Side-chain changes in a minibinder against a Mesorhizobium phospholipase D-like protein

The surface this binder covers is mostly helical. One stretch offers prolines, alanines and other aliphatic side chains between a lysine and an arginine, with a histidine, a threonine and a loop leucine nearby. It belongs to a phospholipase D-like domain-containing protein from Mesorhizobium, and the 90-residue minibinder lays its β-strands across it. All structures here, and all gains, losses and ties in binding, are computed rather than measured.

Target sequence: MDAMTAIGKVLKEAQSRLLVVDPYLDHTILTDFAAMAAEGVKIDLLADAFAPKTIATLVPAVQRWAAQYGAKRPIEARATAPRLLHDRLIVVDDAKVWTVSQSFKDLATRSPASITVSPAEVATLKSAAYSDMWATATPL

Starting binder: SIYFEDNNIYLVIFIVKAGDDIPVTLAGVKQNENGSFDLLFYEEYEKPRSELEKYERRESFDKDGNKVYITLGDYRFVFDLDKKTAERLN

Structure prediction before any mutation:
Amino acid sequence: MDAMTAIGKVLKEAQSRLLVVDPYLDHTILTDFAAMAAEGVKIDLLADAFAPKTIATLVPAVQRWAAQYGAKRPIEARATAPRLLHDRLIVVDDAKVWTVSQSFKDLATRSPASITVSPAEVATLKSAAYSDMWATATPL
Amino acid sequence: SIYFEDNNIYLVIFIVKAGDDIPVTLAGVKQNENGSFDLLFYEEYEKPRSELEKYERRESFDKDGNKVYITLGDYRFVFDLDKKTAERLN
Repeated sequence: MDAMTAIGKVLKEAQSRLLVVDPYLDHTILTDFAAMAAEGVKIDLLADAFAPKTIATLVPAVQRWAAQYGAKRPIEARATAPRLLHDRLIVVDDAKVWTVSQSFKDLATRSPASITVSPAEVATLKSAAYSDMWATATPL
Repeated sequence: SIYFEDNNIYLVIFIVKAGDDIPVTLAGVKQNENGSFDLLFYEEYEKPRSELEKYERRESFDKDGNKVYITLGDYRFVFDLDKKTAERLN
């Protein structure tokens, strides 16, 4: 429960963009978490193609989100080539980086988890690296 | 969530459980060679929360040849694996 509340606080901090990185990302990021972000914040979801069963659920979940919110909550999901993602993290406004000890699908089942802010130097490197991966990832 | 997989086709059911109404979703997607997905069909129904248990307990996929018969609560569908189309039966 503390991890769920802490994730909600992190999502609410965003003013322009959230980049969520999770190799096993599934629909639960949208059904259970993403609406805690403010309207207008762009939500970019980055998953790994190694787990197609879990990322397949993102496609209809993004469709539902777009139908429900339209331009008020802009969203996109992409996947990297298989086995390229090794982190679970949230990049807030291309600057602050929070690491998460479990995938969102496991957080949705209330598994124990922790969330930790990265030091500023690490956050700069991680934000740049995952923005680059995002740019070349395949739209879902 | 419940899924069915055959030849890069995924049939997916998920339910949003918060609030007074519960959106219940059935969708089909196909994964392309580059890793992207095509949305084959999408069905969504808002149900009262009092029906949540029905929609949680009555979810199934039953393949019979080219057809996948789908139960989602009181709804029945058939998905044609060759045509990649779904039809509600009731």

Binder strand 2 runs along the site, from Tyr10 on target Pro52, Lys53 and Ala56, through Val12 and Phe14, to Val16 on target Thr31 and Arg64. Strands 3 and 4 add packing around target Val59 and Pro60, and binder Glu44 forms a salt bridge with target Arg64. Each trial changes the current lead, the best binder so far, beginning with this design.

1. Ala27 to Ile enlarges a binder residue lying against target Pro60, and Asn34 to Gln alters a loop residue with a backbone hydrogen bond to target Thr138. This variant is predicted to bind far less tightly than the current lead. It cannot be placed reliably on the target. Isoleucine may be too bulky beside the proline, but the two changes cannot be separated.

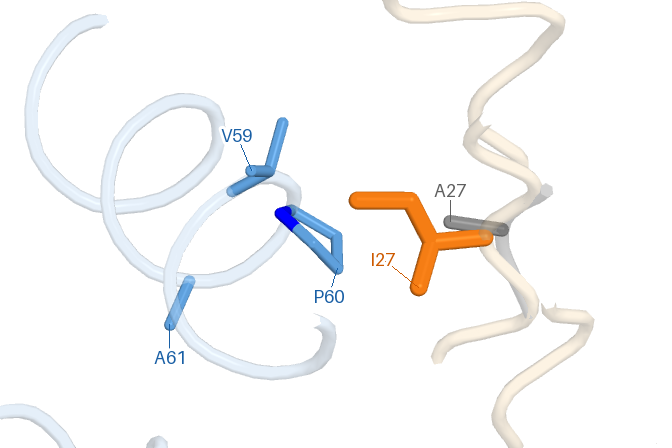
Ala27 to Ile, overlaid on the earlier pose by target Val59, Pro60 and Ala61, with the old side chain gray, the new one orange and target residues blue. These views use one predicted model apiece and draw its polar contacts as dashes; the text goes by what most predictions agree on, which may be fewer bonds.

2. Pro23 to Phe replaces a residue resting on target Arg64, and Leu39 to Lys one that grazes target Gln63. Carrying both, the binder is predicted to bind better, and it becomes the current lead. Phe23 stays against the arginine and Lys39 reaches target Val59, while binder Ser1 loses its hydrogen bond to target His27. An aromatic face suits arginine, and lysine's methylenes can cover a valine, so either change could be responsible.

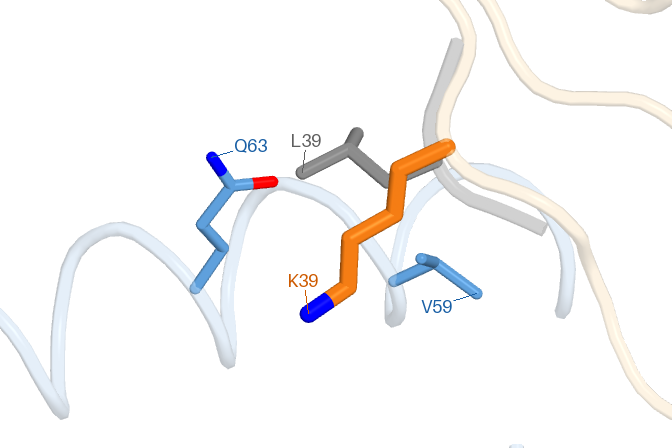
Leu39 to Lys, with target Val59 and Gln63.

3. Phe14 to Tyr adds a hydroxyl to a ring set among target His27, Thr31, Pro60, Ala61 and Arg64, while Asp38 to Thr alters a residue with no lasting target contact. In the calculation, the pair hurts binding badly. Tyr14 touches only target His27 and Thr57, Thr38 remains unengaged, and binder Val16 and Phe23 both leave target Arg64. The hydroxyl probably displaces the ring, though that need not explain so large a loss.

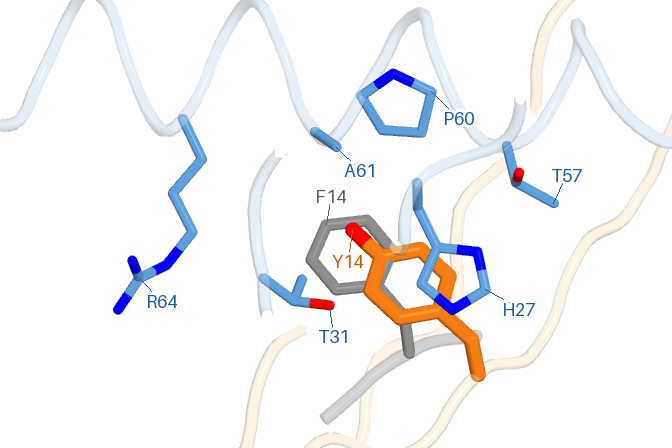
Phe14 to Tyr, among target His27, Thr31, Thr57, Pro60, Ala61 and Arg64.

4. Tyr10 to Ile takes a ring off target Pro52, Lys53 and Ala56, and Phe37 to Glu takes another off target Ile55, Ala56, Val59 and Leu140. The variant is modelled as binding much less tightly than the current lead. It docks differently, with Ile10 on target Pro60 and Glu37 hydrogen-bonded to target His27, near the like charge of target Asp26. Losing both rings and bringing a carboxylate to a nonpolar patch plausibly disfavors the original pose.

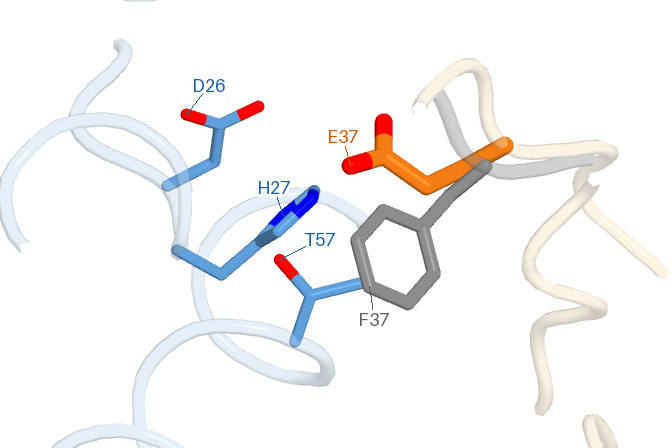
Phe37 to Glu, with the old binder overlaid on the new pose by target Asp26, His27 and Thr57.

5. Ser1 to Tyr enlarges a terminal residue that just reaches target Thr57, and Tyr42 to Glu replaces a ring lying on target Pro60 and Gln63. With these changes, the binder is expected to bind far worse than the current lead. No dependable pose emerges. A charge may be poor cover for the proline, although the new tyrosine could also contribute.

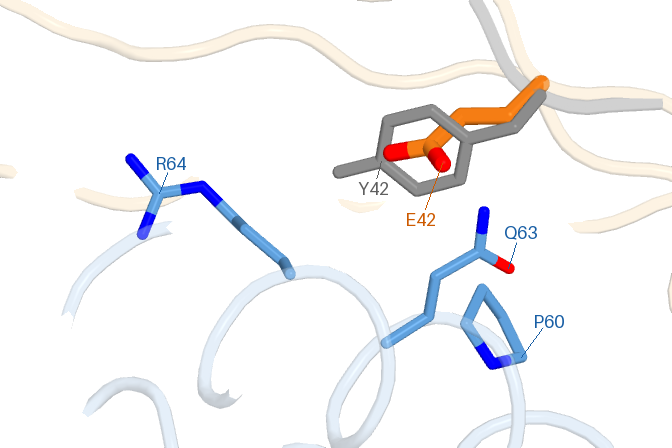
Tyr42 to Glu, overlaid on the earlier pose by target Pro60, Gln63 and Arg64.

6. Val29 to Met lengthens a side chain touching target Val59, and Phe37 to Ala removes the ring from target Ile55, Ala56, Val59 and Leu140. Evaluated together, they sharply weaken predicted binding. The binder's placement is uncertain, leaving no contacts to interpret. A longer side chain on strand 3 apparently does not stand in for the ring on strand 4.

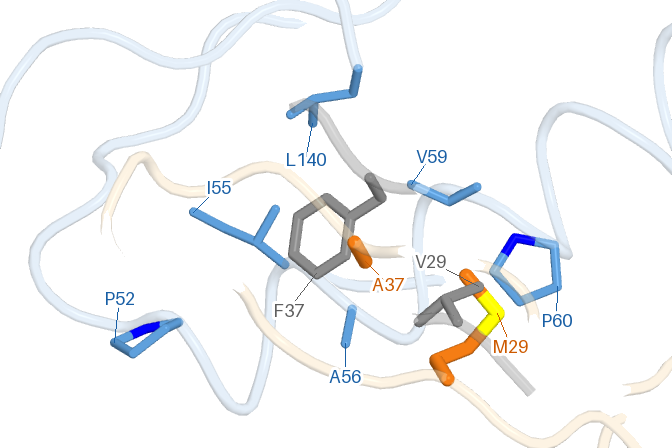
Phe37 to Ala and Val29 to Met, with target Pro52, Ile55, Ala56, Val59, Pro60 and Leu140.

7. Tyr10 to Trp enlarges the ring on target Pro52, Lys53 and Ala56, and Ala27 to Leu adds bulk against target Pro60. This variant is predicted to hold the target far less tightly than the current lead, and has no trustworthy pose. Both enlargements of binder Ala27 have now accompanied large losses, suggesting little room over the proline, though neither comes alone.

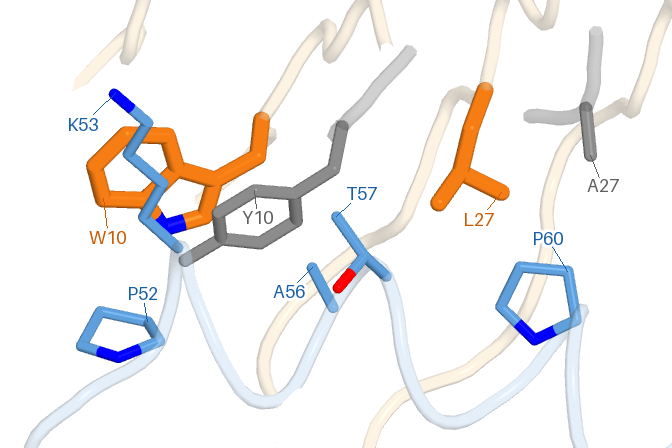
Tyr10 to Trp and Ala27 to Leu, with target Pro52, Lys53, Ala56, Thr57 and Pro60.

8. Thr25 to Val swaps a hydroxyl for a methyl at the fringe of target Arg64, and Lys39 to Val shortens the side chain on target Val59. Carrying the two valines, the binder is predicted to bind better and takes over as the current lead. Val25 still only brushes the arginine, while Val39 meets target Pro60 and Gln63. Binder Val29 moves from target Val59 to Ala56 and Pro60, and binder Val12 trades target Pro60 for Ala56. Valine favors β-strands, so either change may steady the sheet or help it seat against the helix.

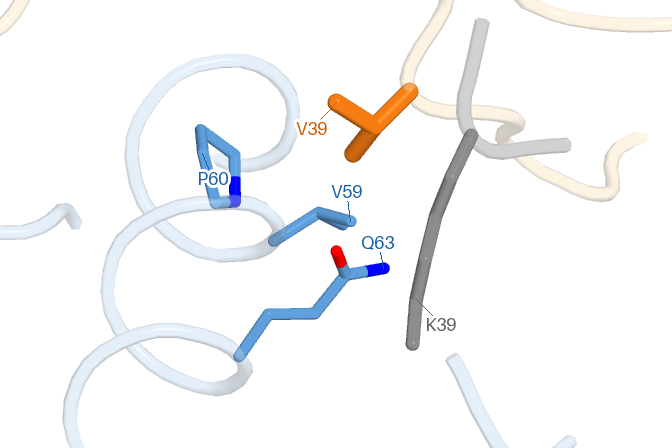
Lys39 to Val, with target Val59, Pro60 and Gln63.

9. Phe23 to Met removes the ring on target Arg64, and Phe37 to Asp the one now covering target Pro52, Ile55, Ala56, Val59 and Leu140. These changes greatly hurt computed binding. The binder adopts another pose, with Met23 on target Ala49 and Pro52, and Asp37 against target His27 and Thr57, salt-bridged to Arg64. As with glutamate, an acid at position 37 seems to abandon the nonpolar patch for polar partners.

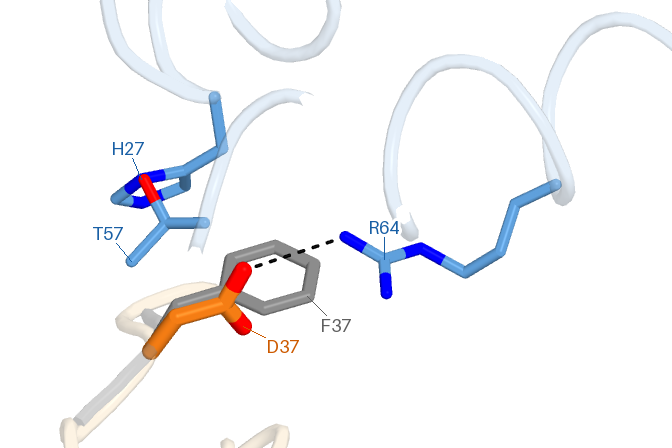
Phe37 to Asp, with the old binder overlaid on the new pose by target His27, Thr57 and Arg64.

10. Tyr42 to Ile changes a residue on target Pro60, and Leu72 to Trp one on strand 6 with no persistent target contact. The variant is predicted to bind about as tightly as the current lead, and is not carried forward. Ile42 keeps the proline and adds target Gln63, Trp72 stays out of contact, and some packing on target Pro52 and Ala56 is lost elsewhere. Position 42 appears not to need an aromatic ring.

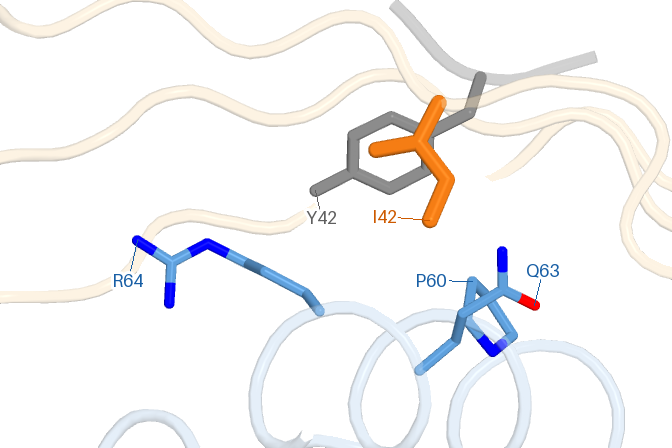
Tyr42 to Ile, with target Pro60, Gln63 and Arg64.

11. Val12 to Met and Val16 to Tyr enlarge two strand 2 residues, the first on target Ala56 and Thr57, the second on target Thr31 and Arg64. Bearing both, the binder is expected to bind much worse than the current lead. Its position on the target is unresolved. Either larger side chain might prop the strand away from the surface.

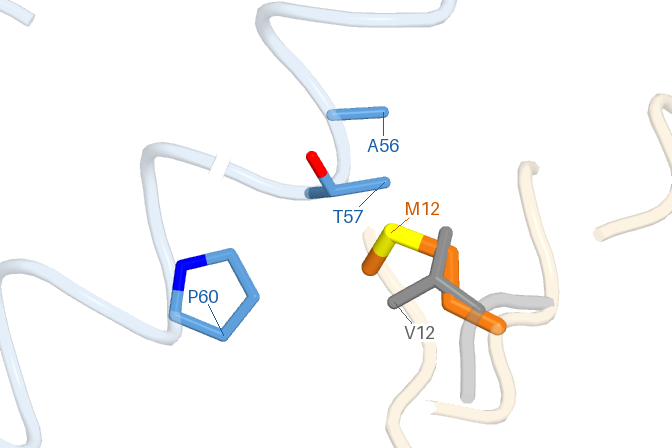
Val12 to Met, overlaid on the earlier pose by target Ala56, Thr57 and Pro60.

12. Val12 to Thr brings a hydroxyl to the contact with target Ala56 and Thr57, and Val25 to Ser brings another to the edge of target Arg64. When binding is computed, the pair hurts it. Thr12 retains only the threonine contact and Ser25 remains marginal, although binder Phe14 and Tyr42 pick up the arginine. The cost may lie in lost nonpolar packing or in serine's weaker preference for strands.

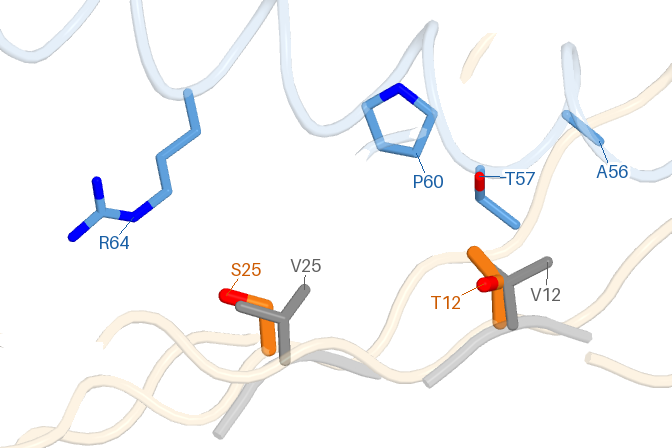
Val12 to Thr and Val25 to Ser, with target Ala56, Thr57, Pro60 and Arg64.

13. Val29 to Ile adds a carbon over target Ala56 and Pro60, and Phe37 to Ala strips the ring from target Pro52, Ile55, Ala56, Val59 and Leu140. This variant is modelled as binding far less tightly than the current lead. The pose shifts, and Ile29 keeps the valine's partners while Ala37 scarcely reaches target Val59. The uncovered nonpolar patch is the likelier cause.

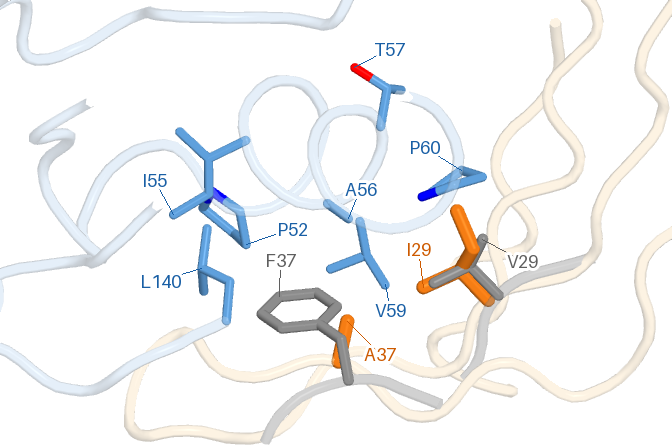
Phe37 to Ala and Val29 to Ile, with target Pro52, Ile55, Ala56, Thr57, Val59, Pro60 and Leu140.

14. Phe14 to Tyr modifies the ring on target His27, Thr31, Pro60 and Ala61, and Tyr42 to Ile replaces another on that proline. With both, the binder is predicted to bind worse than the current lead. Tyr14 loses the proline, Ile42 touches target Pro60 and Gln63, and binder Val16 leaves target Arg64. Since Ile42 is tolerated in trial 10, suspicion falls on the added hydroxyl.

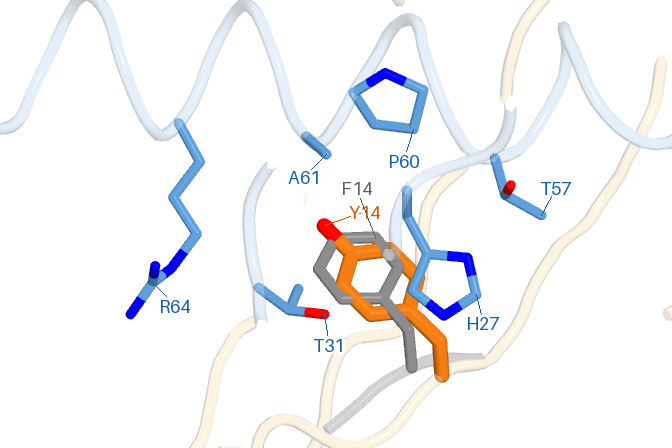
Phe14 to Tyr, with target His27, Thr31, Thr57, Pro60, Ala61 and Arg64.

15. Val25 to Ser alters a glancing contact with target Arg64, and Phe37 to Leu shrinks the hydrophobe on target Pro52, Ile55, Ala56, Val59 and Leu140. Together they severely reduce predicted binding, and no convincing pose is found. The serine accompanies a smaller loss in trial 12, so leucine may be a poor substitute for the flat ring.

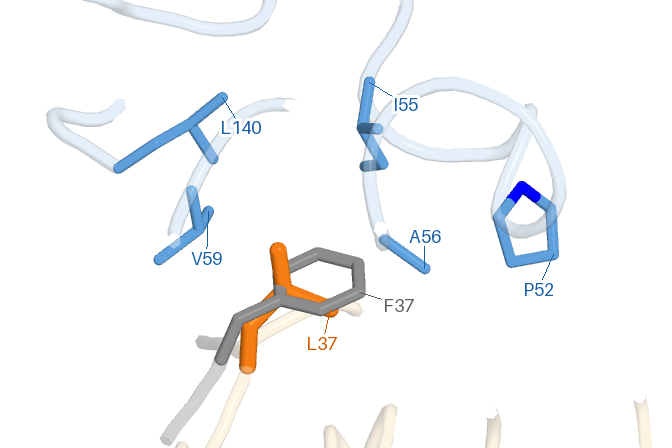
Phe37 to Leu, with target Pro52, Ile55, Ala56, Val59 and Leu140.

16. Phe23 to Met and Glu44 to Gln change two partners of target Arg64, the ring against it and the acid salt-bridged to it. The variant is predicted to bind less tightly than the current lead. Met23 makes no stable contact, Gln44 only skims the arginine, and binder Val16 leaves it too. Binder Phe14 also loses target Thr31 and Pro60. Releasing the arginine probably costs more than a salt bridge from binder Glu5 to target Lys53 returns.

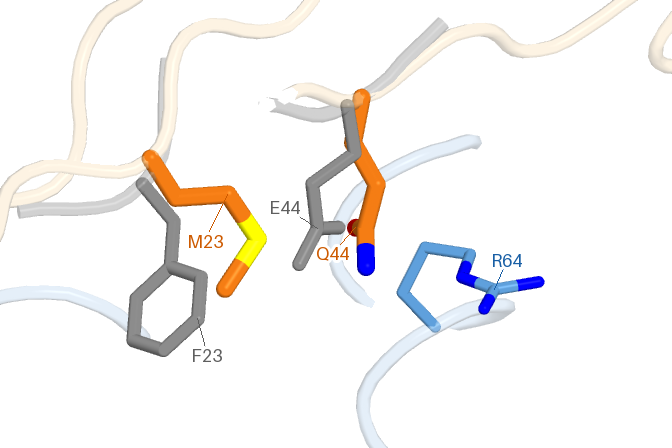
Glu44 to Gln and Phe23 to Met, with target Arg64.

17. Phe14 to Met puts a flexible chain where the ring meets target His27, Thr31, Pro60 and Ala61, and Phe23 to Tyr adds a hydroxyl to the ring on target Arg64. So changed, the binder is expected to bind far worse than the current lead. Met14 loses target Thr31 and Tyr23 keeps the arginine, while binder Val29 and Phe37 slip off target Pro60 and Pro52, respectively. These modest shifts do not fully explain the drop.

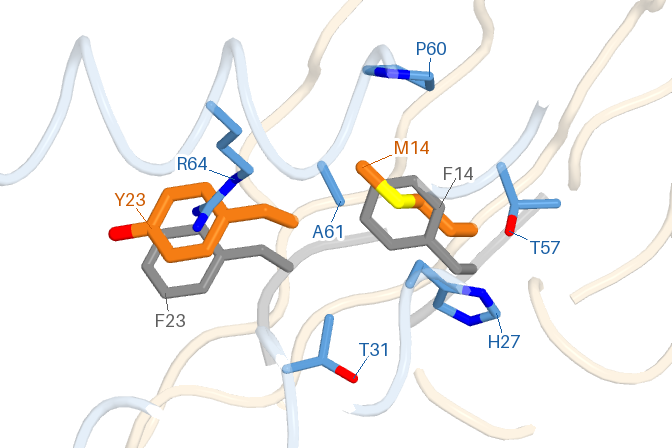
Phe14 to Met and Phe23 to Tyr, with target His27, Thr31, Thr57, Pro60, Ala61 and Arg64.

18. Phe14 to Tyr alters the ring on target His27, Thr31, Pro60 and Ala61, and Phe37 to Ser removes the one on target Pro52, Ile55, Ala56, Val59 and Leu140. In the calculation, the pair neither helps nor hurts binding appreciably, and the current lead stays. Tyr14 touches target His27 and Thr57, Ser37 touches target Val59, and binder Gln31 gains a hydrogen bond to the backbone of target Pro52. That bond may compensate in part, but the contacts do not explain a tie after the earlier losses at both positions.

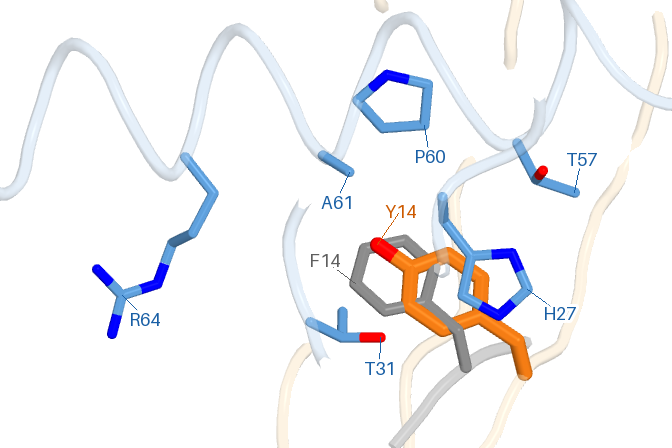
Phe14 to Tyr, beside target His27, Thr31, Thr57, Pro60, Ala61 and Arg64.

The best design is the one from trial 8, predicted to bind far better than the start, with a confidently modelled interface. It carries Pro23 to Phe, Thr25 to Val and Leu39 to Val, the last by way of lysine.

Final binder: SIYFEDNNIYLVIFIVKAGDDIFVVLAGVKQNENGSFDVLFYEEYEKPRSELEKYERRESFDKDGNKVYITLGDYRFVFDLDKKTAERLN

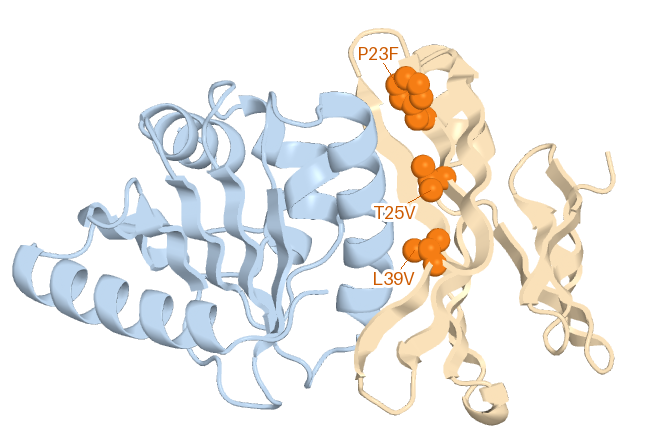
The final complex, target pale blue and binder pale orange, with side chains that differ from the start as orange spheres.

For this target, the predictions favor a largely nonpolar sheet with compact side chains over target Ala56, Thr57 and Pro60: valine at binder positions 12, 29 and 39, and alanine at 27. Rings flank them, with binder Tyr10 on target Pro52 and Lys53, binder Phe14 among target His27, Thr31, Pro60 and Ala61, and binder Phe37 on target Ile55, Val59 and Leu140. Target Arg64 is best served by binder Val16, Phe23 and the acid of Glu44, with Val25 nearby. Binder position 42 accepts tyrosine or isoleucine.

The predictions disfavor extra bulk at binder positions 12, 16 and 27, acids at 37 and 42, hydroxyls at 12 and 25 together, and removing the arginine's ring and acid partners. They generally favor keeping Phe14 and Phe37, with the pairing of Tyr14 and Ser37 an unexplained exception. Because every trial makes two changes, each single-position preference remains an inference.